# An antibody Fv against a DUF1934 family protein

The surface covered by this antibody Fv was a hydrophobic stretch of β-strands, bordered by loops bearing polar and aromatic side chains. The target was a DUF1934 family protein from Erysipelotrichaceae. All structures and changes in binding described here were computed, and none was checked by experiment.

Target sequence: MTPFIVLKDLTNDEVVYEGEGTIRTQGGLQVIEFGGKDGAFRYSFDDRHCEITSRQEVTVHLNVGLDPVSHGWIDTPYGRIDVETFTKKYEIQNNVVEVAYTLSLHGNEQLFHFKLEIQEKE

Starting design: VH: QVQLVQSGSELKKPGASVKVSCKASGYNITKYSMNWVRQAPGQGLEWMGWIDTKAGKPTYAQGFTGRFVFSLDTSVSTAYLQISSLKAEDTAVYYCARQEDVPLSRLLYIHVMDVWGQGTTVTVSS VL: DIQMTQSPSTLSASVGDRVTITCRASQSYELFLAWYQQKPGKAPKLLIYKASTLQSGVPSRFSGSGSGTEFTLTISSLQPDDFATYYCQQELFFLFTFGQGTKLEIK

Structure prediction before any mutation:
Amino acid sequence: MTPFIVLKDLTNDEVVYEGEGTIRTQGGLQVIEFGGKDGAFRYSFDDRHCEITSRQEVTVHLNVGLDPVSHGWIDTPYGRIDVETFTKKYEIQNNVVEVAYTLSLHGNEQLFHFKLEIQEKE
Amino acid sequence: QVQLVQSGSELKKPGASVKVSCKASGYNITKYSMNWVRQAPGQGLEWMGWIDTKAGKPTYAQGFTGRFVFSLDTSVSTAYLQISSLKAEDTAVYYCARQEDVPLSRLLYIHVMDVWGQGTTVTVSS
Amino acid sequence: DIQMTQSPSTLSASVGDRVTITCRASQSYELFLAWYQQKPGKAPKLLIYKASTLQSGVPSRFSGSGSGTEFTLTISSLQPDDFATYYCQQELFFLFTFGQGTKLEIK
Repeated sequence: MTPFIVLKDLTNDEVVYEGEGTIRTQGGLQVIEFGGKDGAFRYSFDDRHCEITSRQEVTVHLNVGLDPVSHGWIDTPYGRIDVETFTKKYEIQNNVVEVAYTLSLHGNEQLFHFKLEIQEKE
Repeated sequence: QVQLVQSGSELKKPGASVKVSCKASGYNITKYSMNWVRQAPGQGLEWMGWIDTKAGKPTYAQGFTGRFVFSLDTSVSTAYLQISSLKAEDTAVYYCARQEDVPLSRLLYIHVMDVWGQGTTVTVSS
Repeated sequence: DIQMTQSPSTLSASVGDRVTITCRASQSYELFLAWYQQKPGKAPKLLIYKASTLQSGVPSRFSGSGSGTEFTLTISSLQPDDFATYYCQQELFFLFTFGQGTKLEIK
């Protein structure tokens, strides 16, 4: 199945990705991959939890979901940096995954708000 | 041309207050967060914190959570630093600096201070 | 918090010299460092971000390198206009800790 994926950054009001991706079910989780050379994304999720991976110059791994306090990390060529996540919104409705969360390190944080839309090609 | 223009030098007595302005021109102030940096005479740069110019929410570095207030007036494209109950140790040059967000991935940004105001000297003496 | 330690504190050099300034972080962060130049009486100016990327308008004699806990700023052939104090800064998640500065004096 070749779904059409739209990832929107709601903080900056822009489309981050628009194009084909893949969907599969693995161990009771939905796994969606997209992005290719310029920034691969992987969402692995169910109704309570989502693991998000993004790879570009570094690879960012995040855990978000209904349990708001969680763990993430950044893989770099020189080592791993651990971060904390705090989920502010996790909603799945009508093939849309909407996540708002903070990443924090040493008491400082960044806020992110993304909307992942999944459309089936017909 | 993008620039930040700060208010002029201030001479104050201990116990007074001061409000430093930082006027942005050449860009929309709500698109970039604003940092404040202090430099005491003969000393290095010290980050004081920043204000999220979209939400108007300040964040203060450790040591700046009391007498220092960041604020914003988007109608005149100006950020402000207010220092109350001035002490001699507040004598310094105060800079505003625009934050540029640079992606490392689509889920992670770093932040640099790409445009600086000319600085405002605040002198506190009896 | 992250401590940024610069060395040397003061460096004297002649026009034409190759100059290297070092910044050491107390924890390992390899992509998250900026360098700023400050001339007397002036505001700082961004030179380098992400450890090695030159800001637009910065002369090519400036370069940055490093990884982990140790980063360097190099001026390949020192010019009179390069007399200034140089600061490194951590850039990740508003961990904007500056190094104490390196004053570069022209002989």

Binder residues are marked HC (heavy chain) or LC (light chain), and unmarked residues belong to the target. Numbering is sequential along each chain. Each variant was compared with the baseline, the best design up to that point.

## LC F94->Y

LC F94, in CDR-L3, rested against E109. With tyrosine there, predicted binding was essentially unchanged, and the starting design remained the baseline. The ring lay against Q110 instead, and LC L95 lost touch with H106. The added hydroxyl apparently found no useful partner.

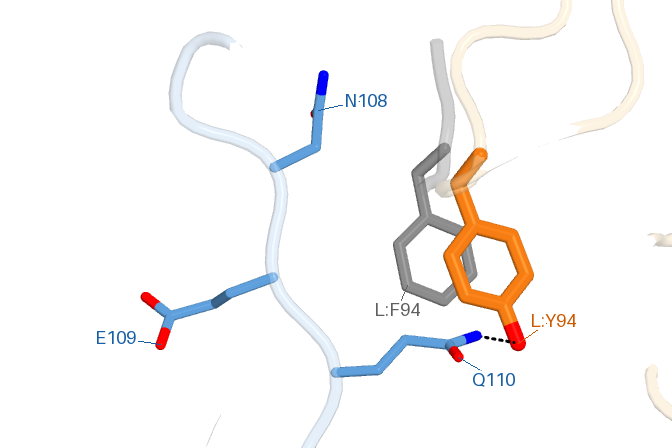
LC F94->Y beside N108, E109 and Q110, with the old side chain gray, the new one orange and target residues blue. Dashes in these pictures mark polar contacts in a single prediction; the discussion ignores those that don't recur across predictions.

## HC Y109->W and LC F93->G

HC Y109 packed against F112 and hydrogen-bonded to Q110 through its backbone, while LC F93 touched I74, V83, L103, L105, N108 and Q110. The pair was computed to be unfavorable and was dropped. No reliable binding pose emerged. Removing such a well-connected ring was a plausible cause, although the bulkier tryptophan may have contributed.

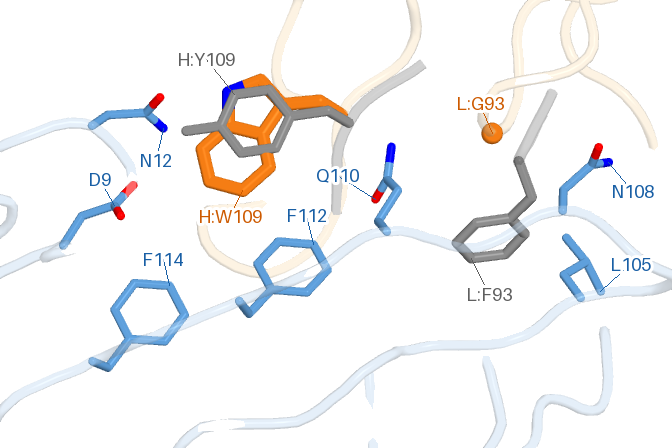
LC F93->G and HC Y109->W, shown with L105, N108, Q110 and F112.

## HC L107->N and LC E30->P

HC L107, in CDR-H3, sat among I52, S54, V60, L62 and F114, whereas LC E30, in CDR-L1, only grazed Y78. Predicted binding improved, and both edits entered the baseline. The asparagine hydrogen-bonded to S54 and Y101, suggesting that this largely hydrophobic pocket could satisfy a polar group through its two hydroxyls. The proline settled against Y78, G79 and I81. Either edit could have supplied the gain.

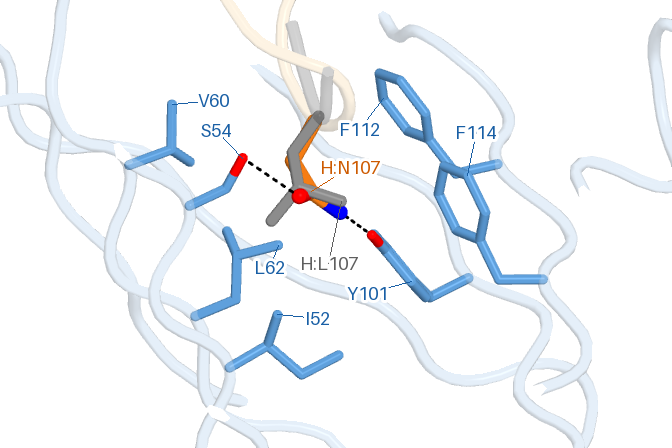
HC L107->N among I52, S54, V60, L62, Y101 and F114.

## HC S105->L and LC Y29->D

HC S105 lay against Q56, and LC Y29 against the target's L105. This variant was inferior by the score and was set aside. The leucine reached S54, R55, Q56, V58 and V60, but backbone hydrogen bonds from HC L104 to E57 and HC R106 to Q56 disappeared. The aspartate hardly met the target. Disturbed backbone pairing or the missing aromatic ring could explain the decline.

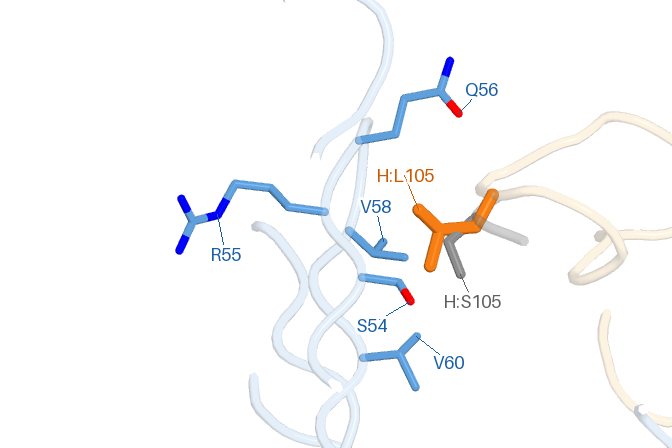
HC S105->L with S54, R55, Q56, V58 and V60.

## HC L108->N

HC L108 packed against I74. Asparagine alone was predicted to be severely damaging, so leucine stayed. The variant could not be placed on the target with confidence. An amide is similar to leucine in size but costly to bury without partners, which probably made it a poor neighbor for I74.

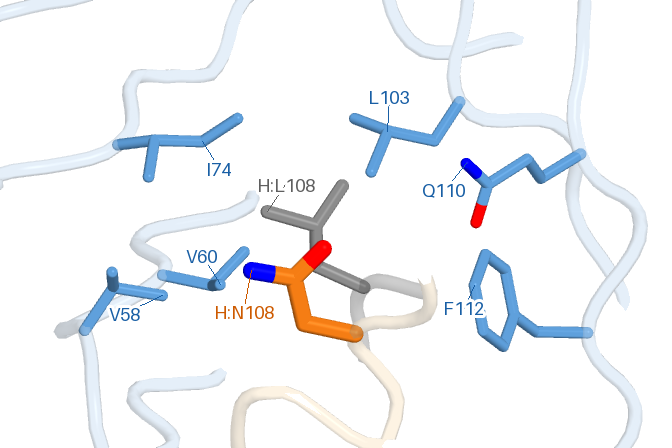
HC L108->N laid onto the earlier design's pose, near V58, V60, I74 and F112.

## HC N107->Y and HC L108->I

HC N107 hydrogen-bonded to S54 and Y101, and HC L108 touched I74. Together the edits were predicted to be tolerated, with no clear gain, and the baseline stood. The tyrosine contacted F41, I52, S54, V60, L62 and F114 and hydrogen-bonded to Y43, while isoleucine kept the I74 contact. Broader packing and a new bond may have offset the two bonds surrendered.

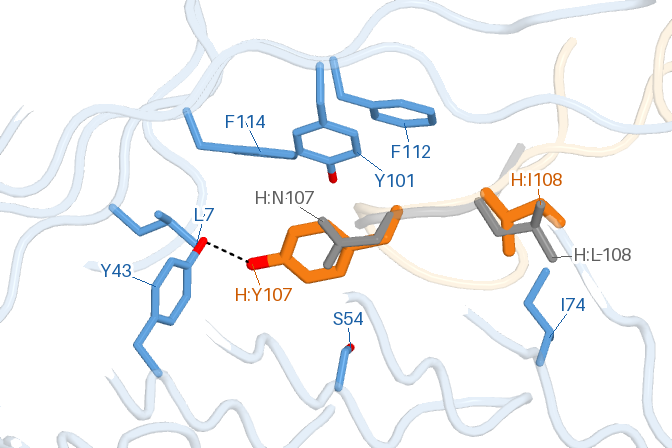
HC N107->Y and HC L108->I with Y43, S54, I74, Y101 and F114.

## HC P103->Q and HC L108->F

HC P103 merely brushed E57, and HC L108 still rested on I74. The modelled interface improved greatly, making this the new baseline. Phenylalanine retained the I74 contact, and glutamine only skimmed Q56 and E57. Nearby, however, HC L104 gained a backbone hydrogen bond with V58, and HC S105 bonded to S54. Releasing the proline's constraint, filling more space beside I74, or both may have seated the loop better.

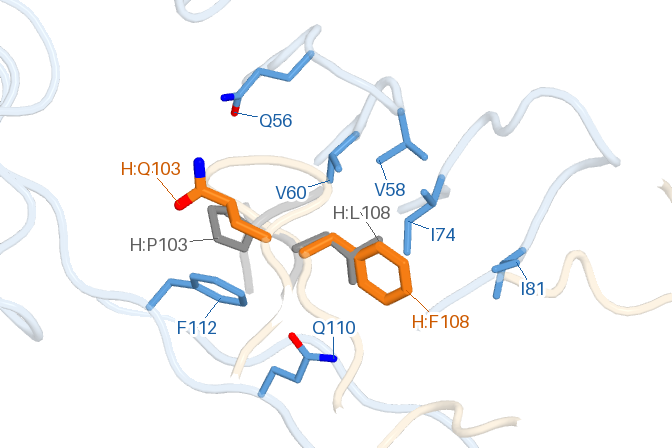
HC L108->F and HC P103->Q with Q56, V58, V60 and I74.

## HC S105->L and LC K50->H

HC S105 now hydrogen-bonded to S54, and LC K50 formed a salt bridge with E57. Predicted binding was reduced, and neither edit was kept. Histidine offered E57 a hydrogen bond in place of the salt bridge. Leucine again made broad contact, but HC L104 lost its backbone bonds to E57 and V58. Both variants with this leucine thus lost backbone pairing, suggesting that it displaced the loop, though neither tested it alone.

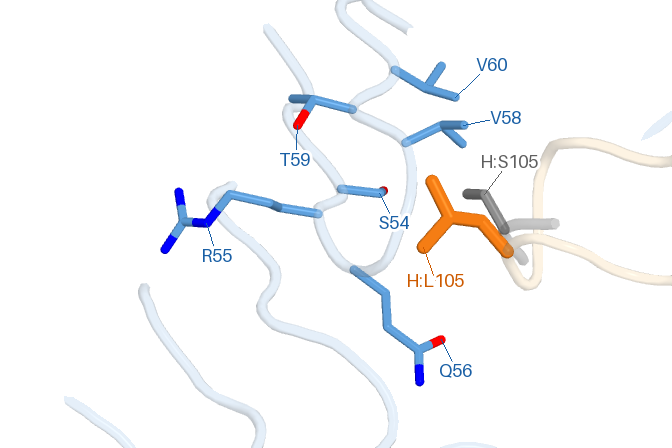
HC S105->L beside the target segment from S54 to V60.

## HC F108->M

HC F108 lay against I74. Methionine proved far inferior by the score, and phenylalanine was retained. The new side chain touched both V58 and I74, yet HC S105 and HC N107 lost their hydrogen bonds to S54. Hydrophobicity alone was evidently insufficient, and the rigid ring may have braced the loop better than a flexible chain.

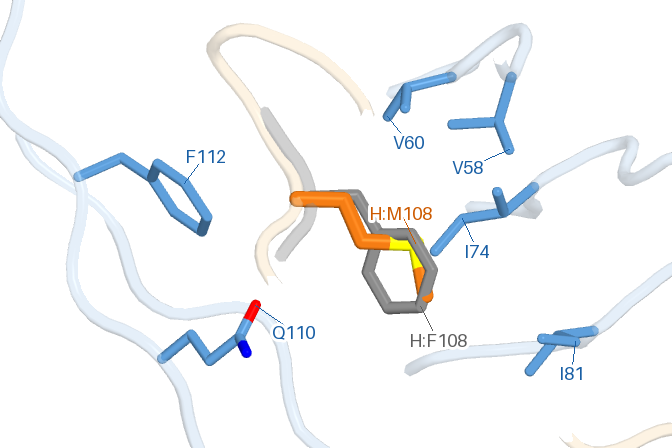
HC F108->M with V58, V60, I74 and I81.

## HC S105->D

The hydrogen bond to S54 was the main contact of HC S105. Aspartate was predicted to be advantageous and joined the baseline. It preserved that bond, added others to the backbone of R55 and Q56, and packed against S54, Q56 and V60. HC Q103 also bonded to Q56. A short carboxylate can accept several hydrogen bonds at once, which likely suited the exposed backbone here.

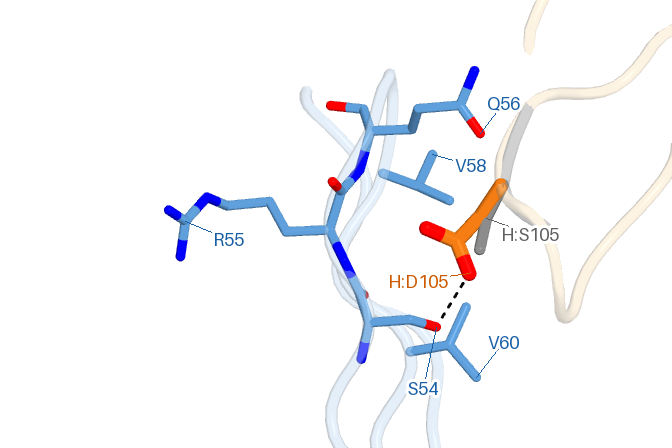
HC S105->D with S54, R55, Q56, V58 and V60.

## HC L104->K and LC F32->L

HC L104 packed against E57 and V58 and paired with their backbone, while LC F32 touched V58, P77 and Y78. The modelled interface deteriorated sharply, and both edits were discarded. Lysine only grazed Q56, forming no salt bridge with E57, and the new leucine made no lasting contact. The pair appeared to release V58 from both chains at once.

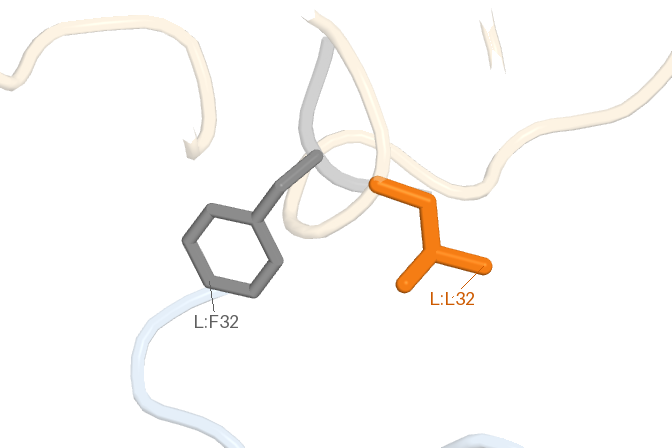
LC F32->L, with the old binder laid onto the new pose and no target residue close enough to draw.

## HC N107->H and LC L31->F

HC N107 bonded to S54 and Y101, whereas LC L31 scarcely reached Y78 and I81. The combination was computed to be strongly unfavorable and was not adopted. Histidine kept the S54 bond and touched F41, I52, V60 and F114, but missed Y101. The phenylalanine remained peripheral. Since tyrosine had fitted at HC 107, an incompletely satisfied imidazole seemed a likelier cause than bulk, although the LC edit could not be excluded.

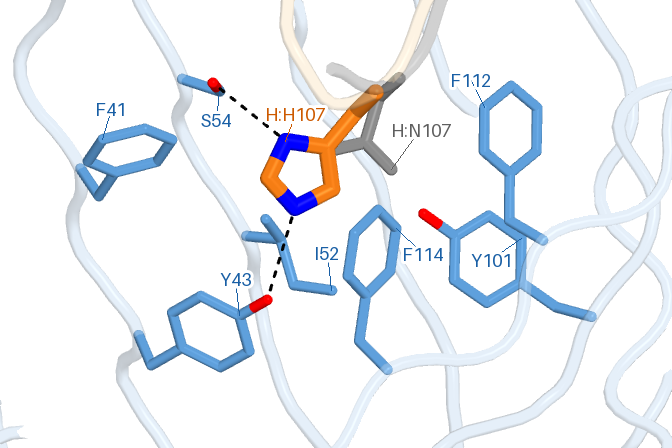
HC N107->H with F41, I52, S54, Y101 and F114.

## HC N107->L and HC Y109->A

HC N107 held its two hydrogen bonds, and HC Y109 contacted F112 and Q110. Predicted binding was greatly reduced, leaving the baseline in place. Leucine packed against S54, V60 and F114 but could not replace the bonds, and alanine had no persistent contact. Both losses probably mattered, in unknown proportion.

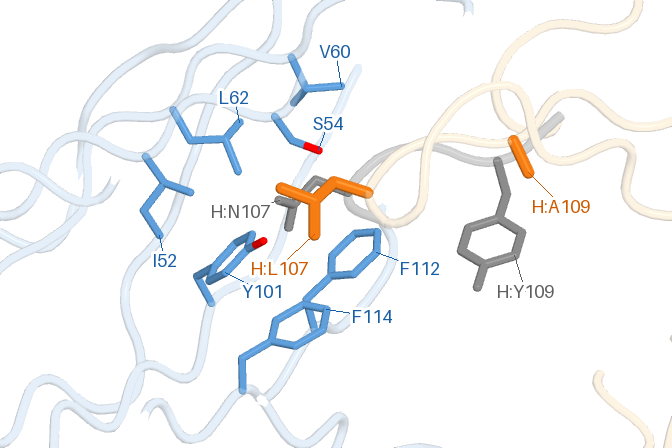
HC N107->L and HC Y109->A with S54, V60, Y101, F112 and F114.

## HC D105->S and LC L95->G

HC D105 bonded to S54 and the backbone of R55 and Q56, and LC L95 leaned on H106. These edits were predicted to be highly damaging and were rejected. Serine bonded to S54 and Q56 but not R55, and glycine barely reached N108. Undoing the aspartate likely explained part of the decline, and glycine may also have loosened CDR-L3.

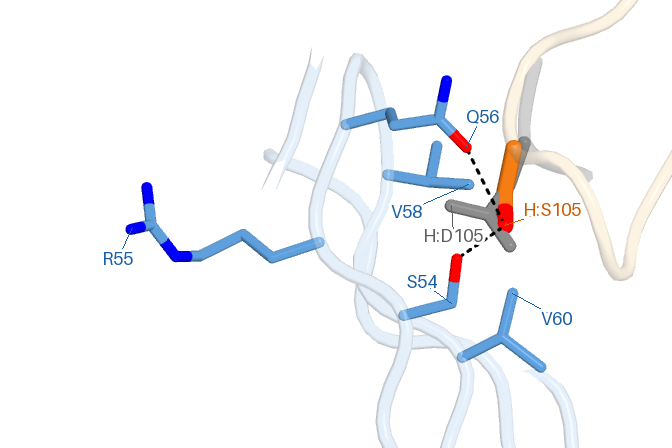
HC D105->S with S54, R55, Q56, V58 and V60.

## LC L31->I and LC A51->T

LC L31 lightly touched Y78 and I81, and LC A51 just reached Y78. Predicted binding stayed about the same, so the baseline was kept. Neither new residue made steady contact, consistent with positions at the rim of the interface.

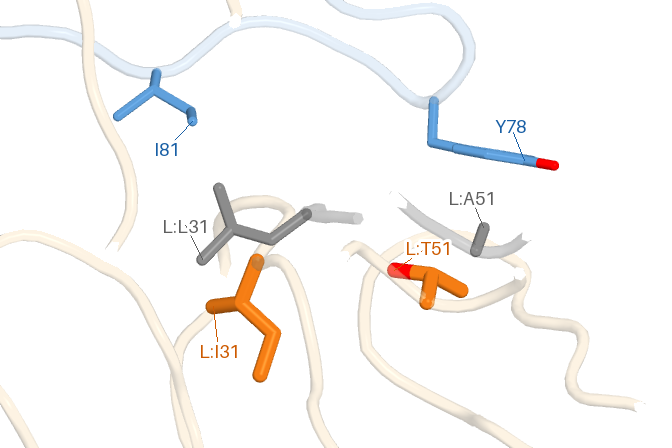
LC L31->I and LC A51->T with Y78 and I81.

## The final design

The best design carried HC P103->Q, HC S105->D, HC L107->N, HC L108->F and LC E30->P. It was far superior to the start by the score, and its interface was modelled with confidence.

Final design: VH: QVQLVQSGSELKKPGASVKVSCKASGYNITKYSMNWVRQAPGQGLEWMGWIDTKAGKPTYAQGFTGRFVFSLDTSVSTAYLQISSLKAEDTAVYYCARQEDVQLDRNFYIHVMDVWGQGTTVTVSS VL: DIQMTQSPSTLSASVGDRVTITCRASQSYPLFLAWYQQKPGKAPKLLIYKASTLQSGVPSRFSGSGSGTEFTLTISSLQPDDFATYYCQQELFFLFTFGQGTKLEIK

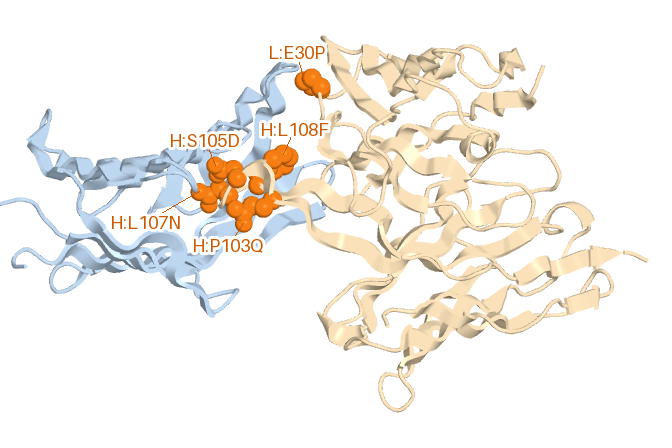
The final complex, with the target pale blue, the binder pale orange and side chains that differ from the start as orange spheres.

## What the target wants from a binder

The predictions favored a CDR-H3 that followed the target from S54 to V58, with HC L104 pairing backbone to backbone and a short hydrogen-bond acceptor, aspartate, at HC 105. HC 107 suited a polar side chain with satisfied partners: asparagine reaching S54 and Y101, or possibly tyrosine reaching Y43. Beside I74, HC 108 called for a hydrophobic residue, with phenylalanine preferred to methionine.

On evidence from paired edits, they also favored glutamine at HC 103, proline at LC 30, the LC K50 salt bridge to E57, and rings at HC 109, LC 29, LC 32 and LC 93. LC 31, LC 51 and LC 94 tolerated conservative changes.

The choices to avoid, by these predictions, were asparagine or methionine at HC 108 and, less certainly, leucine at HC 105, lysine at HC 104, histidine at HC 107 and glycine in CDR-L3. Extra packing generally failed to pay when it came at the cost of the loop's hydrogen bonds.